# Side-chain changes in a minibinder against a Shewanella oxidoreductase

The target was a protein disulfide oxidoreductase from Shewanella, possibly a single domain of it. Its site was a largely hydrophobic surface of helices and loops, faced by a 67-residue binder with two helices joined by a loop.

Target sequence: MVFSAGLDMWRGRDIPEDTLPGISGITLSGESVDIAALSSDQAVLVYFWGSWCPVCNLVSPAVDILATRYPVVTVAMNSGSDDKMVRYLKHKGYEFEVLNDSSNSIAKAWSVQLTPTIMVFKDGELKHYTTGFTSLPGMWWRMLFA

Starting binder: QEEYYSQFFKLYDESYEIILKILEKNENGDDDDDDFGGFSPEEILKMFEQEVEEDFEEFEFALRENL

All structures and binding changes described here were computational predictions, not observations. Each variant was built on the current lead, initially the starting binder, and compared with it.

## Glu14Pro and Phe59Leu

The binder's Glu14, in the first helix, formed a salt bridge with target Arg69, while Phe59, in the second, lay against target Trp140 and Trp141. Proline in place of Glu14 and leucine in place of Phe59: a far worse predicted binder. No reliable binding arrangement emerged. Proline probably disrupted the helix, and losing the aromatic ring may have compounded this.

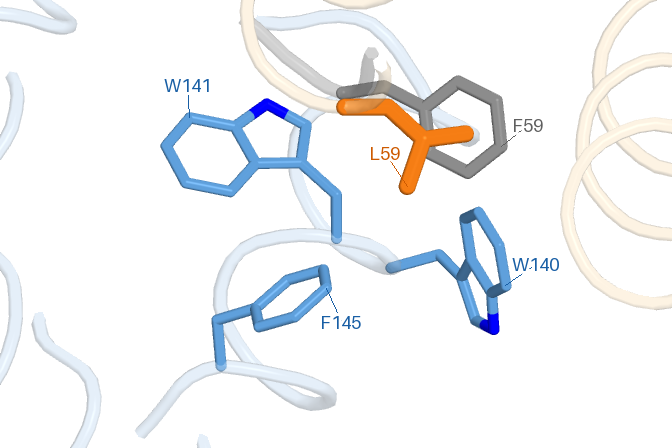
Phe59Leu near target Trp140, Trp141 and Phe145, with the old side chain gray, the new one orange and target residues blue. In every panel, a dashed line is a polar contact in that particular model; some don't hold up in repeat predictions, and the text doesn't count them.

## Tyr4Phe and Phe8Pro

In the first helix, Tyr4 contacted target Trp140 and Leu144, and Phe8 target Pro137 and Trp140. Carrying phenylalanine in place of Tyr4 and proline in place of Phe8, the binder formed a far weaker predicted interaction. Its placement became uncertain. Proline, which both removes the ring and lacks a backbone hydrogen-bond donor, was the likelier cause.

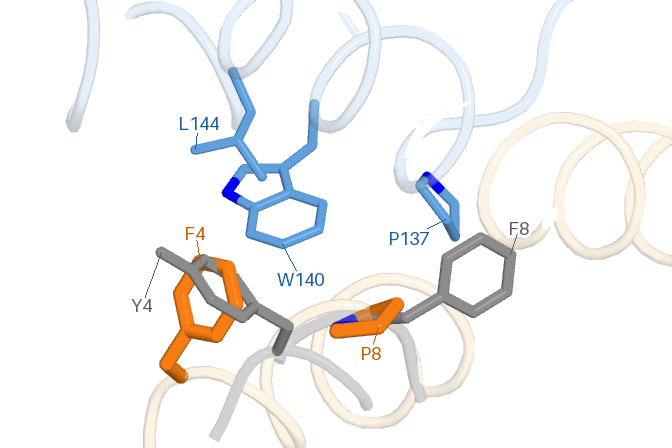
Tyr4Phe and Phe8Pro near target Pro137, Trp140 and Leu144.

## Tyr12Val and Glu14Asp

Tyr12 grazed target Pro137, and Glu14 paired with target Arg69. Swapping in valine at 12 and aspartate at 14 left an about equally good predicted binder, and the lead was kept. Val12 settled against Pro137, while the shorter Asp14 lost the salt bridge, suggesting that this bridge was dispensable.

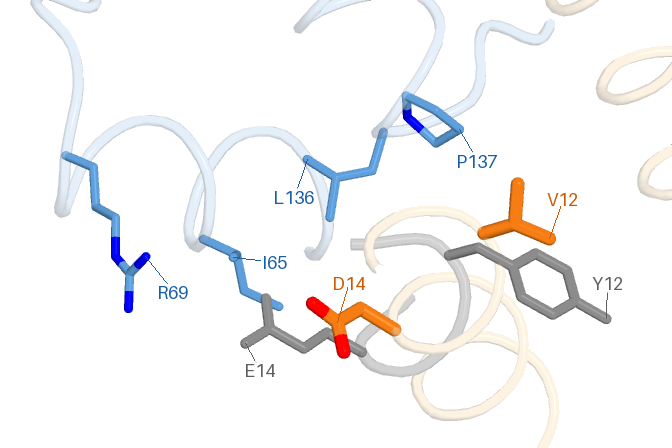
Tyr12Val and Glu14Asp near target Ile65, Arg69, Leu136 and Pro137.

## Ala62Pro and Leu63Phe

Late in the binder's second helix, Ala62 touched target Trp141 and Phe145, and Leu63 also met Phe145. With proline in place of Ala62 and phenylalanine in place of Leu63, the target was predicted to find a far looser partner. Neither new residue held a contact, and binder Asn66 lost Phe145, consistent with a distorted helix end.

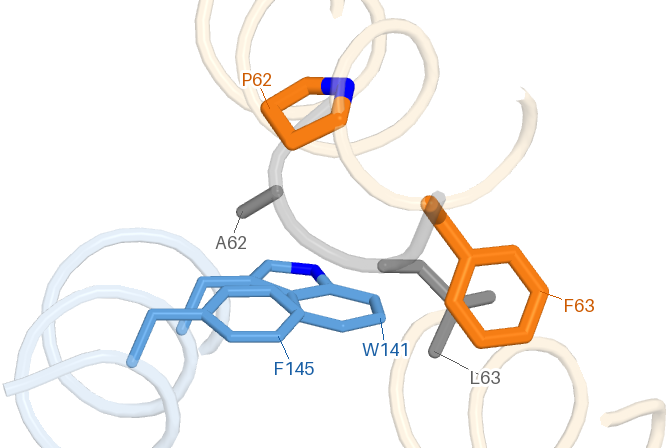
Ala62Pro and Leu63Phe near target Trp141 and Phe145.

## Glu51Asp and Glu58Gln

In the second helix, Glu51 rested on target Phe133 and Thr134, while Glu58 contacted target Trp141 and formed a salt bridge with Arg142. Aspartate in place of Glu51 and glutamine in place of Glu58: a better predicted binder, which became the current lead.

Asp51 added hydrogen bonds to the backbone and side chain of target Ser135. Gln58 kept Trp141 and hydrogen-bonded to Arg142, and binder Ser15 gained a hydrogen bond to the target's Leu136 backbone. Better polar anchoring of this target segment may explain the gain, although neither mutation was tested alone.

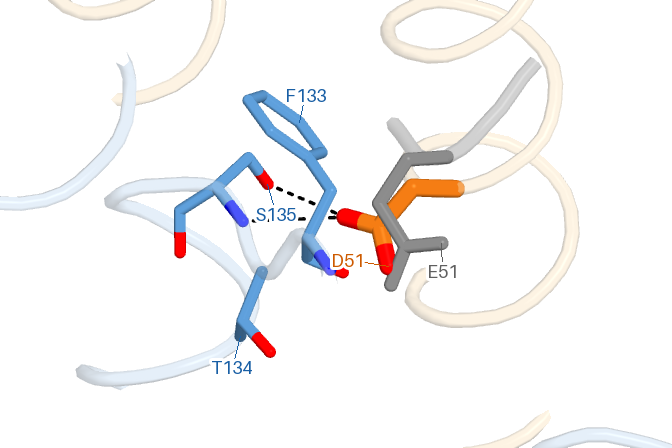
Glu51Asp near target Phe133, Thr134 and Ser135.

## Ser15Asn and Asp55Ser

Ser15 touched target Leu136 and bonded to its backbone. Asp55 contacted target Gly138, hydrogen-bonded to Trp141 and paired with Arg142. Carrying asparagine in place of Ser15 and serine in place of Asp55, the binder formed a stronger predicted interaction and became the current lead.

Asn15 preserved the Leu136 contacts, Ser55 only brushed the target, and binder Asp51 gained packing against target Ser135. The contacts did not readily explain the improvement, though removing a charge from a partly hydrophobic surface may have helped.

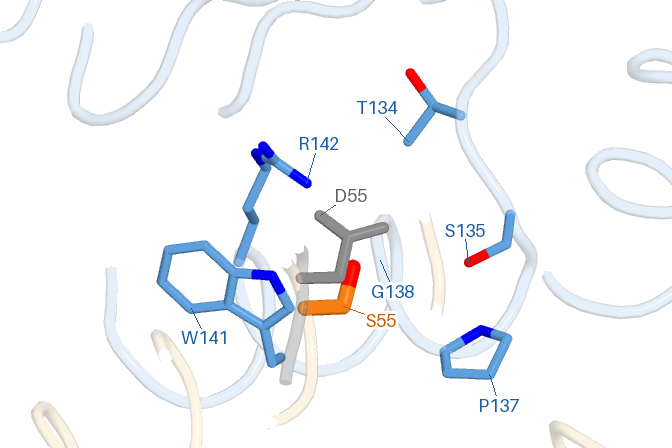
Asp55Ser near target Thr134, Ser135, Pro137, Gly138, Trp141 and Arg142.

## Leu11Lys and Phe48Ser

Leu11, in the first helix, nestled against target Leu136, Pro137 and Trp140. Phe48, in the second, covered target Phe133 and Ser135. Swapping in lysine at 11 and serine at 48 left a far weaker predicted binder. The binder shifted, and neither residue kept a stable contact, plausibly because both put polar groups against nonpolar surface.

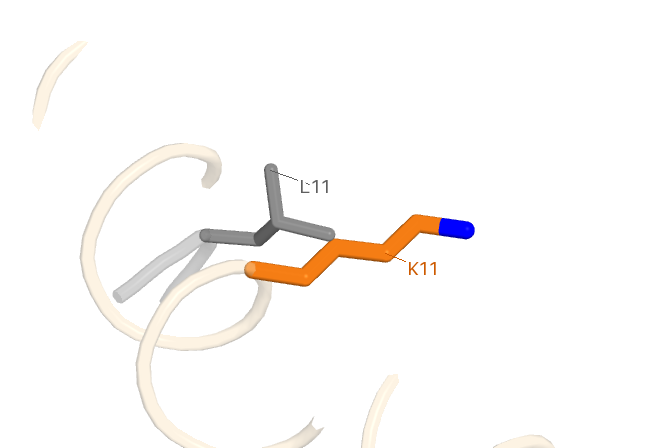
Leu11Lys, with the old binder overlaid on the new pose and no target residue near enough to draw.

## Glu14Ile and Asn15Asp

Glu14 paired with target Arg69, and Asn15 bonded to the target's Leu136 backbone. Given isoleucine in place of Glu14 and aspartate in place of Asn15, the target found an essentially unchanged partner in the model, so the lead stood. Asp15 retained the hydrogen bond, and Ile14 leaned on Leu136, perhaps offsetting the lost salt bridge.

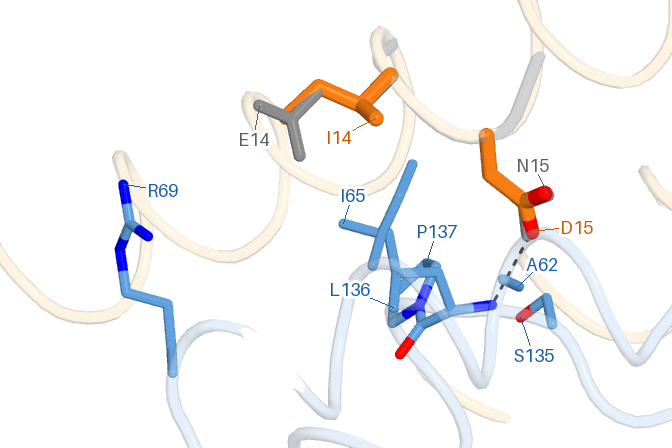
Glu14Ile and Asn15Asp near target Ala62, Ile65, Arg69, Ser135, Leu136 and Pro137.

## Gln7Glu and Asp33Tyr

Gln7, in the first helix, lay against target Trp140, whereas Asp33, in the loop, had no lasting contact. Glutamate in place of Gln7 and tyrosine in place of Asp33: no appreciable change in predicted binding, and no new lead. The similarly shaped Glu7 still met Trp140, and Tyr33 stayed unengaged.

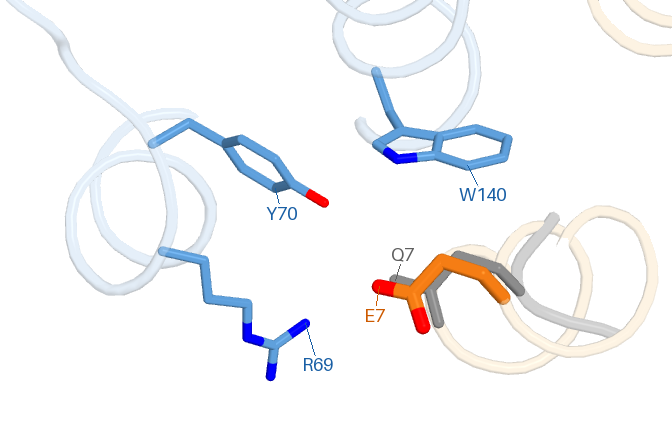
Gln7Glu near target Arg69, Tyr70 and Trp140.

## Asp33Tyr and Ala62Asn

Asp33 made no stable contact, and binder Ala62 touched target Phe145. Carrying tyrosine in place of Asp33 and asparagine in place of Ala62, the binder roughly matched the lead's predicted interaction without replacing it. Tyr33 again found no partner. Asn62 kept Phe145, although binder Phe59 lost its contacts with target Trp141 and Phe145 at no evident cost.

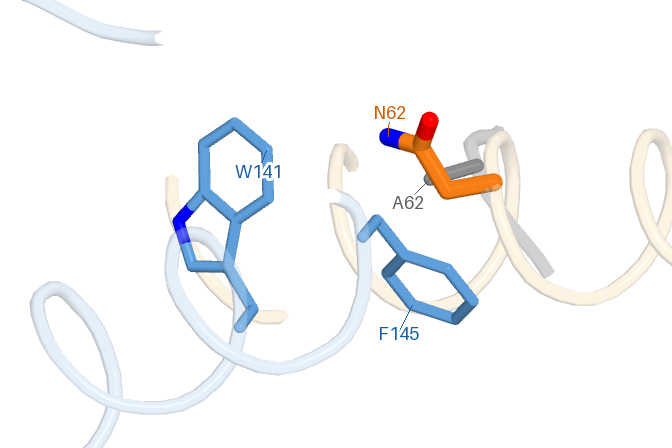
Ala62Asn near target Trp141 and Phe145.

## Lys10Arg and Glu14Ile

Lys10, in the first helix, did not engage the target, while Glu14 paired with target Arg69. Swapping in arginine at 10 and isoleucine at 14 left a comparable predicted binder, and the lead was retained. Arg10 remained free, and Ile14 again traded the salt bridge for target Leu136.

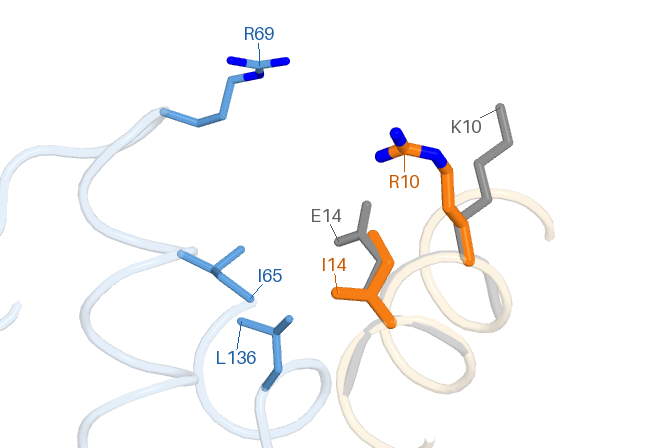
Lys10Arg and Glu14Ile near target Ile65, Arg69 and Leu136.

## Leu11Gly and Tyr12Arg

Leu11 contacted target Leu136, Pro137 and Trp140, and Tyr12 skimmed Pro137. With glycine in place of Leu11 and arginine in place of Tyr12, the target was predicted to find much the same partner, and the lead stayed. Both new residues made only marginal contact. Leucine's packing thus appeared expendable, a tolerance the contacts did not explain.

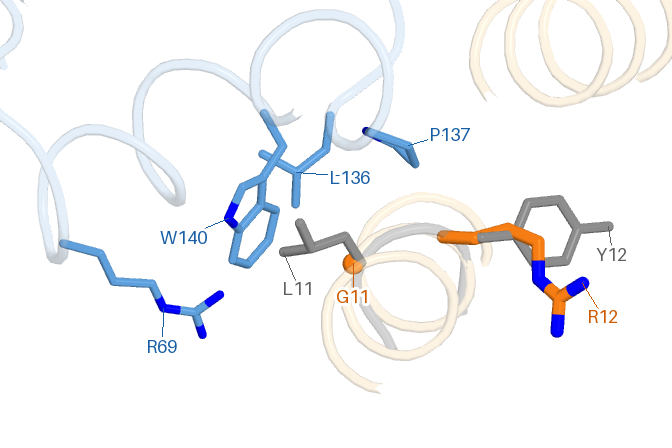
Leu11Gly and Tyr12Arg near target Arg69, Leu136, Pro137 and Trp140.

## Tyr4Val and Val52Ser

Tyr4 rested on target Trp140 and Leu144, while Val52, in the second helix, grazed target Ser135 and Pro137. Valine in place of Tyr4 and serine in place of Val52: little change in predicted binding, and neither was adopted. Both only brushed those same partners, suggesting that these positions contributed little.

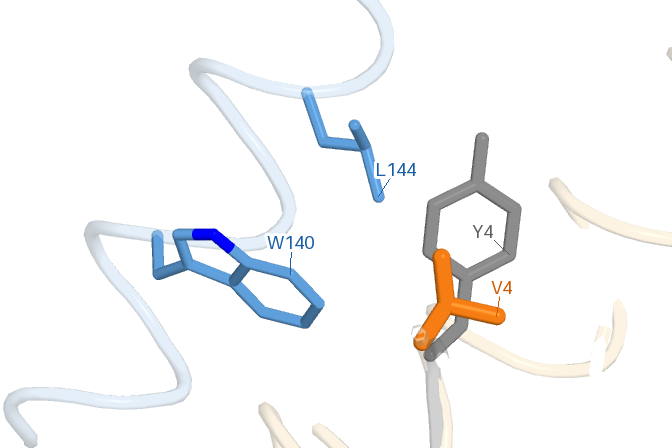
Tyr4Val near target Trp140 and Leu144.

## Leu11Ala and Phe59Glu

Leu11 met target Leu136, Pro137 and Trp140, and Phe59 sat among target Trp140, Trp141 and Phe145. Carrying alanine in place of Leu11 and glutamate in place of Phe59, the binder formed a far weaker predicted interaction. Ala11 lost Trp140, and Glu59 kept only Trp140. Since glycine had been tolerated at 11, a charge in the aromatic cluster was the likelier cause.

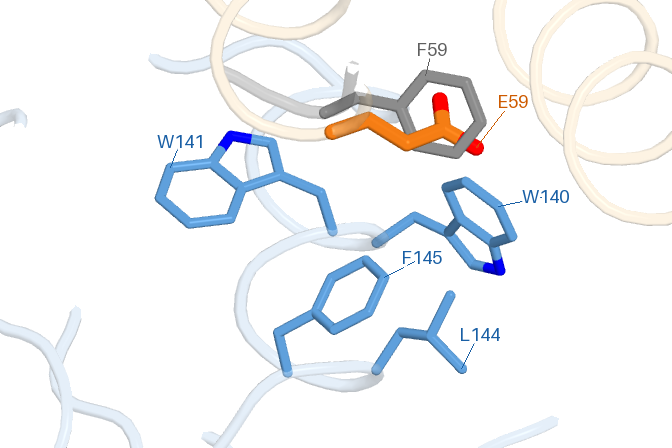
Phe59Glu near target Trp140, Trp141, Leu144 and Phe145.

## Asp32Asn and Phe48Glu

Asp32, in the loop, had no persistent contact, and Phe48 covered target Phe133 and Ser135. Swapping in asparagine at 32 and glutamate at 48 left a weaker predicted binder. Asn32 remained unengaged, and Glu48 kept only Phe133. As with serine earlier, a polar side chain probably substituted poorly for the ring.

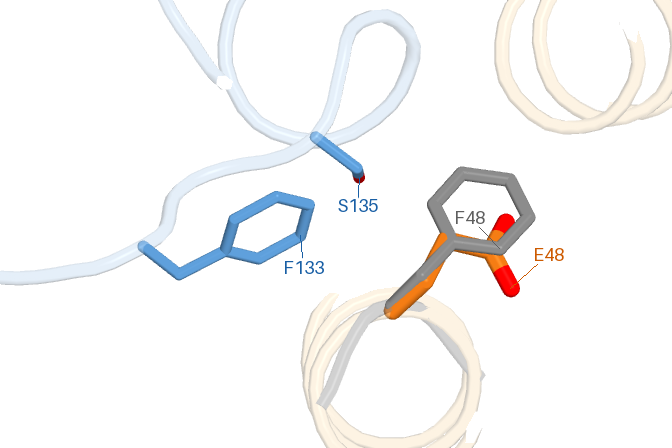
Phe48Glu near target Phe133 and Ser135.

## Gln7Phe and Ile44Met

Gln7 touched target Trp140, and Ile44, in the second helix, touched target Leu58. Given phenylalanine in place of Gln7 and methionine in place of Ile44, the target found a similar partner in the model, and the lead held. Phe7 additionally reached target Arg69 without evident benefit, and Met44 preserved the nonpolar contact.

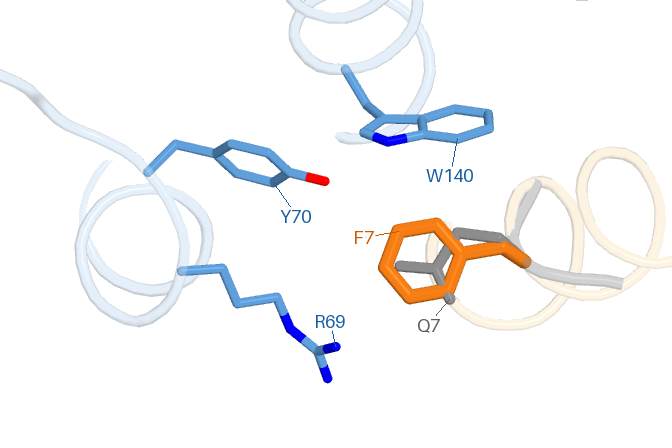
Gln7Phe near target Arg69, Tyr70 and Trp140.

## Ile44Val and Asp51Glu

Ile44 contacted target Leu58, while Asp51 lay along target Phe133 to Ser135, hydrogen-bonding to the serine. Valine in place of Ile44 and glutamate in place of Asp51: about the same predicted binding, so the lead remained. Both kept their contacts. Because glutamate now made the same hydrogen bonds, aspartate's shorter length did not appear essential.

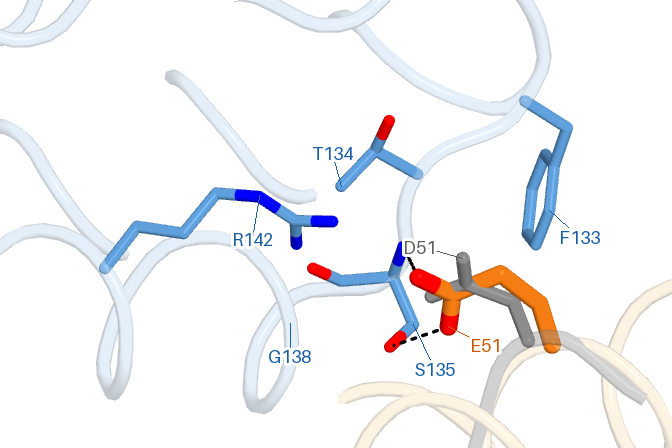
Asp51Glu near target Phe133, Thr134, Ser135, Gly138 and Arg142.

## Asn15Ser and Leu63His

Asn15 bonded to the target's Leu136 backbone, and Leu63 lay against target Phe145. Carrying serine in place of Asn15 and histidine in place of Leu63, the binder formed a far weaker predicted interaction. Ser15 kept the hydrogen bond, but His63 scarcely reached Phe145. That lost packing was the more visible explanation, although reversing the earlier mutation at 15 may have contributed.

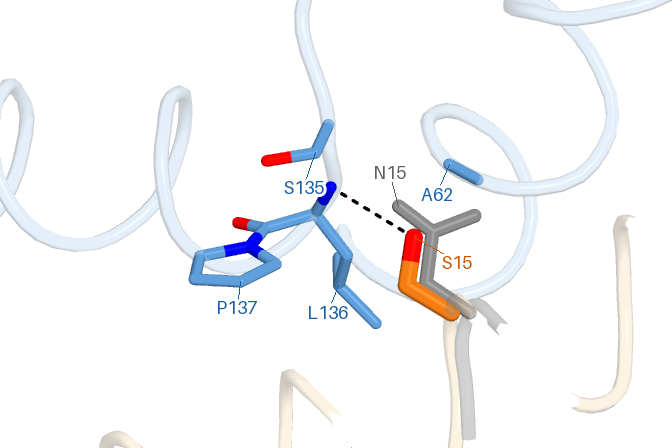
Asn15Ser near target Ala62, Ser135, Leu136 and Pro137.

## Phe8Arg and Asp51Thr

Phe8 rested on target Pro137 and Trp140, and Asp51 hydrogen-bonded to target Ser135. Swapping in arginine at 8 and threonine at 51 left a far weaker predicted binder, with no dependable placement. Either a charge on the hydrophobic patch or the loss of the carboxylate could have been responsible.

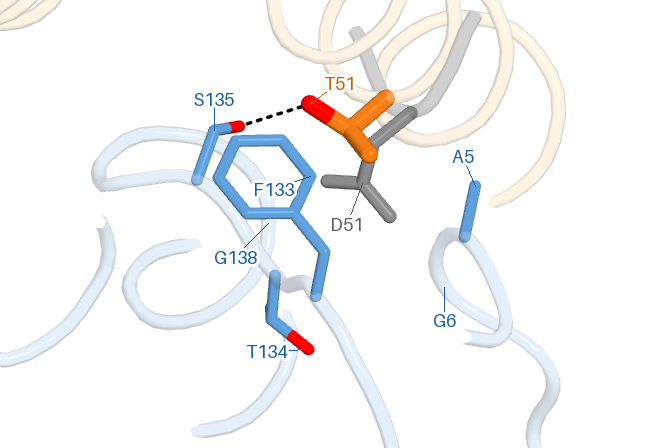
Asp51Thr near target Ala5, Gly6, Phe133, Thr134, Ser135 and Gly138.

## The final design and the target's preferences

The best design carried Asn15, Asp51, Ser55 and Gln58. It was predicted to bind better than the starting binder, through a confidently modelled interface.

Final binder: QEEYYSQFFKLYDENYEIILKILEKNENGDDDDDDFGGFSPEEILKMFEQDVEESFEQFEFALRENL

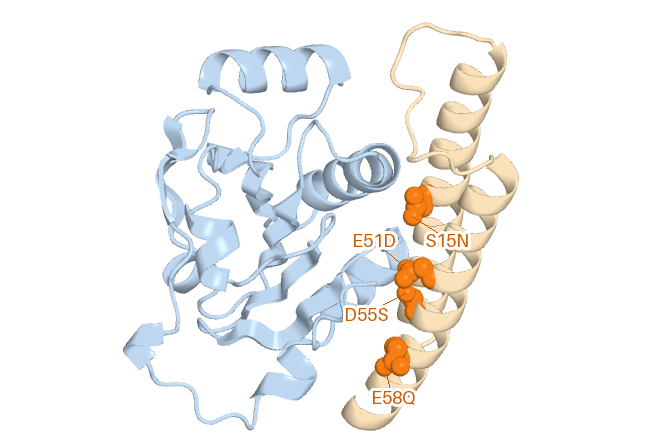
The final complex, with the target pale blue, the binder pale orange and side chains differing from the start as orange spheres.

Because mutations came in pairs, preferences at single positions remained inferences. The predictions favored hydrophobic binder residues over the target's nonpolar patches: Phe8 on Pro137 and Trp140, Phe48 on Phe133, Phe59 among Trp140, Trp141 and Phe145, and Leu63 on Phe145. Between these, they favored an acidic residue at binder position 51 to hydrogen-bond with target Ser135, and a small polar residue, asparagine or aspartate, at 15 for the target's Leu136 backbone. Neutral residues at binder positions 55 and 58 accompanied the gains.

Salt bridges to target Arg69 and Arg142 appeared unnecessary. Binder positions 4, 7, 10, 12, 14, 33 and 52 tolerated varied side chains, 11 tolerated glycine, and 44 accepted other aliphatic residues. The predictions argued against proline within either helix, and against charged or polar replacements for Phe8, Phe48, Phe59 and Leu63.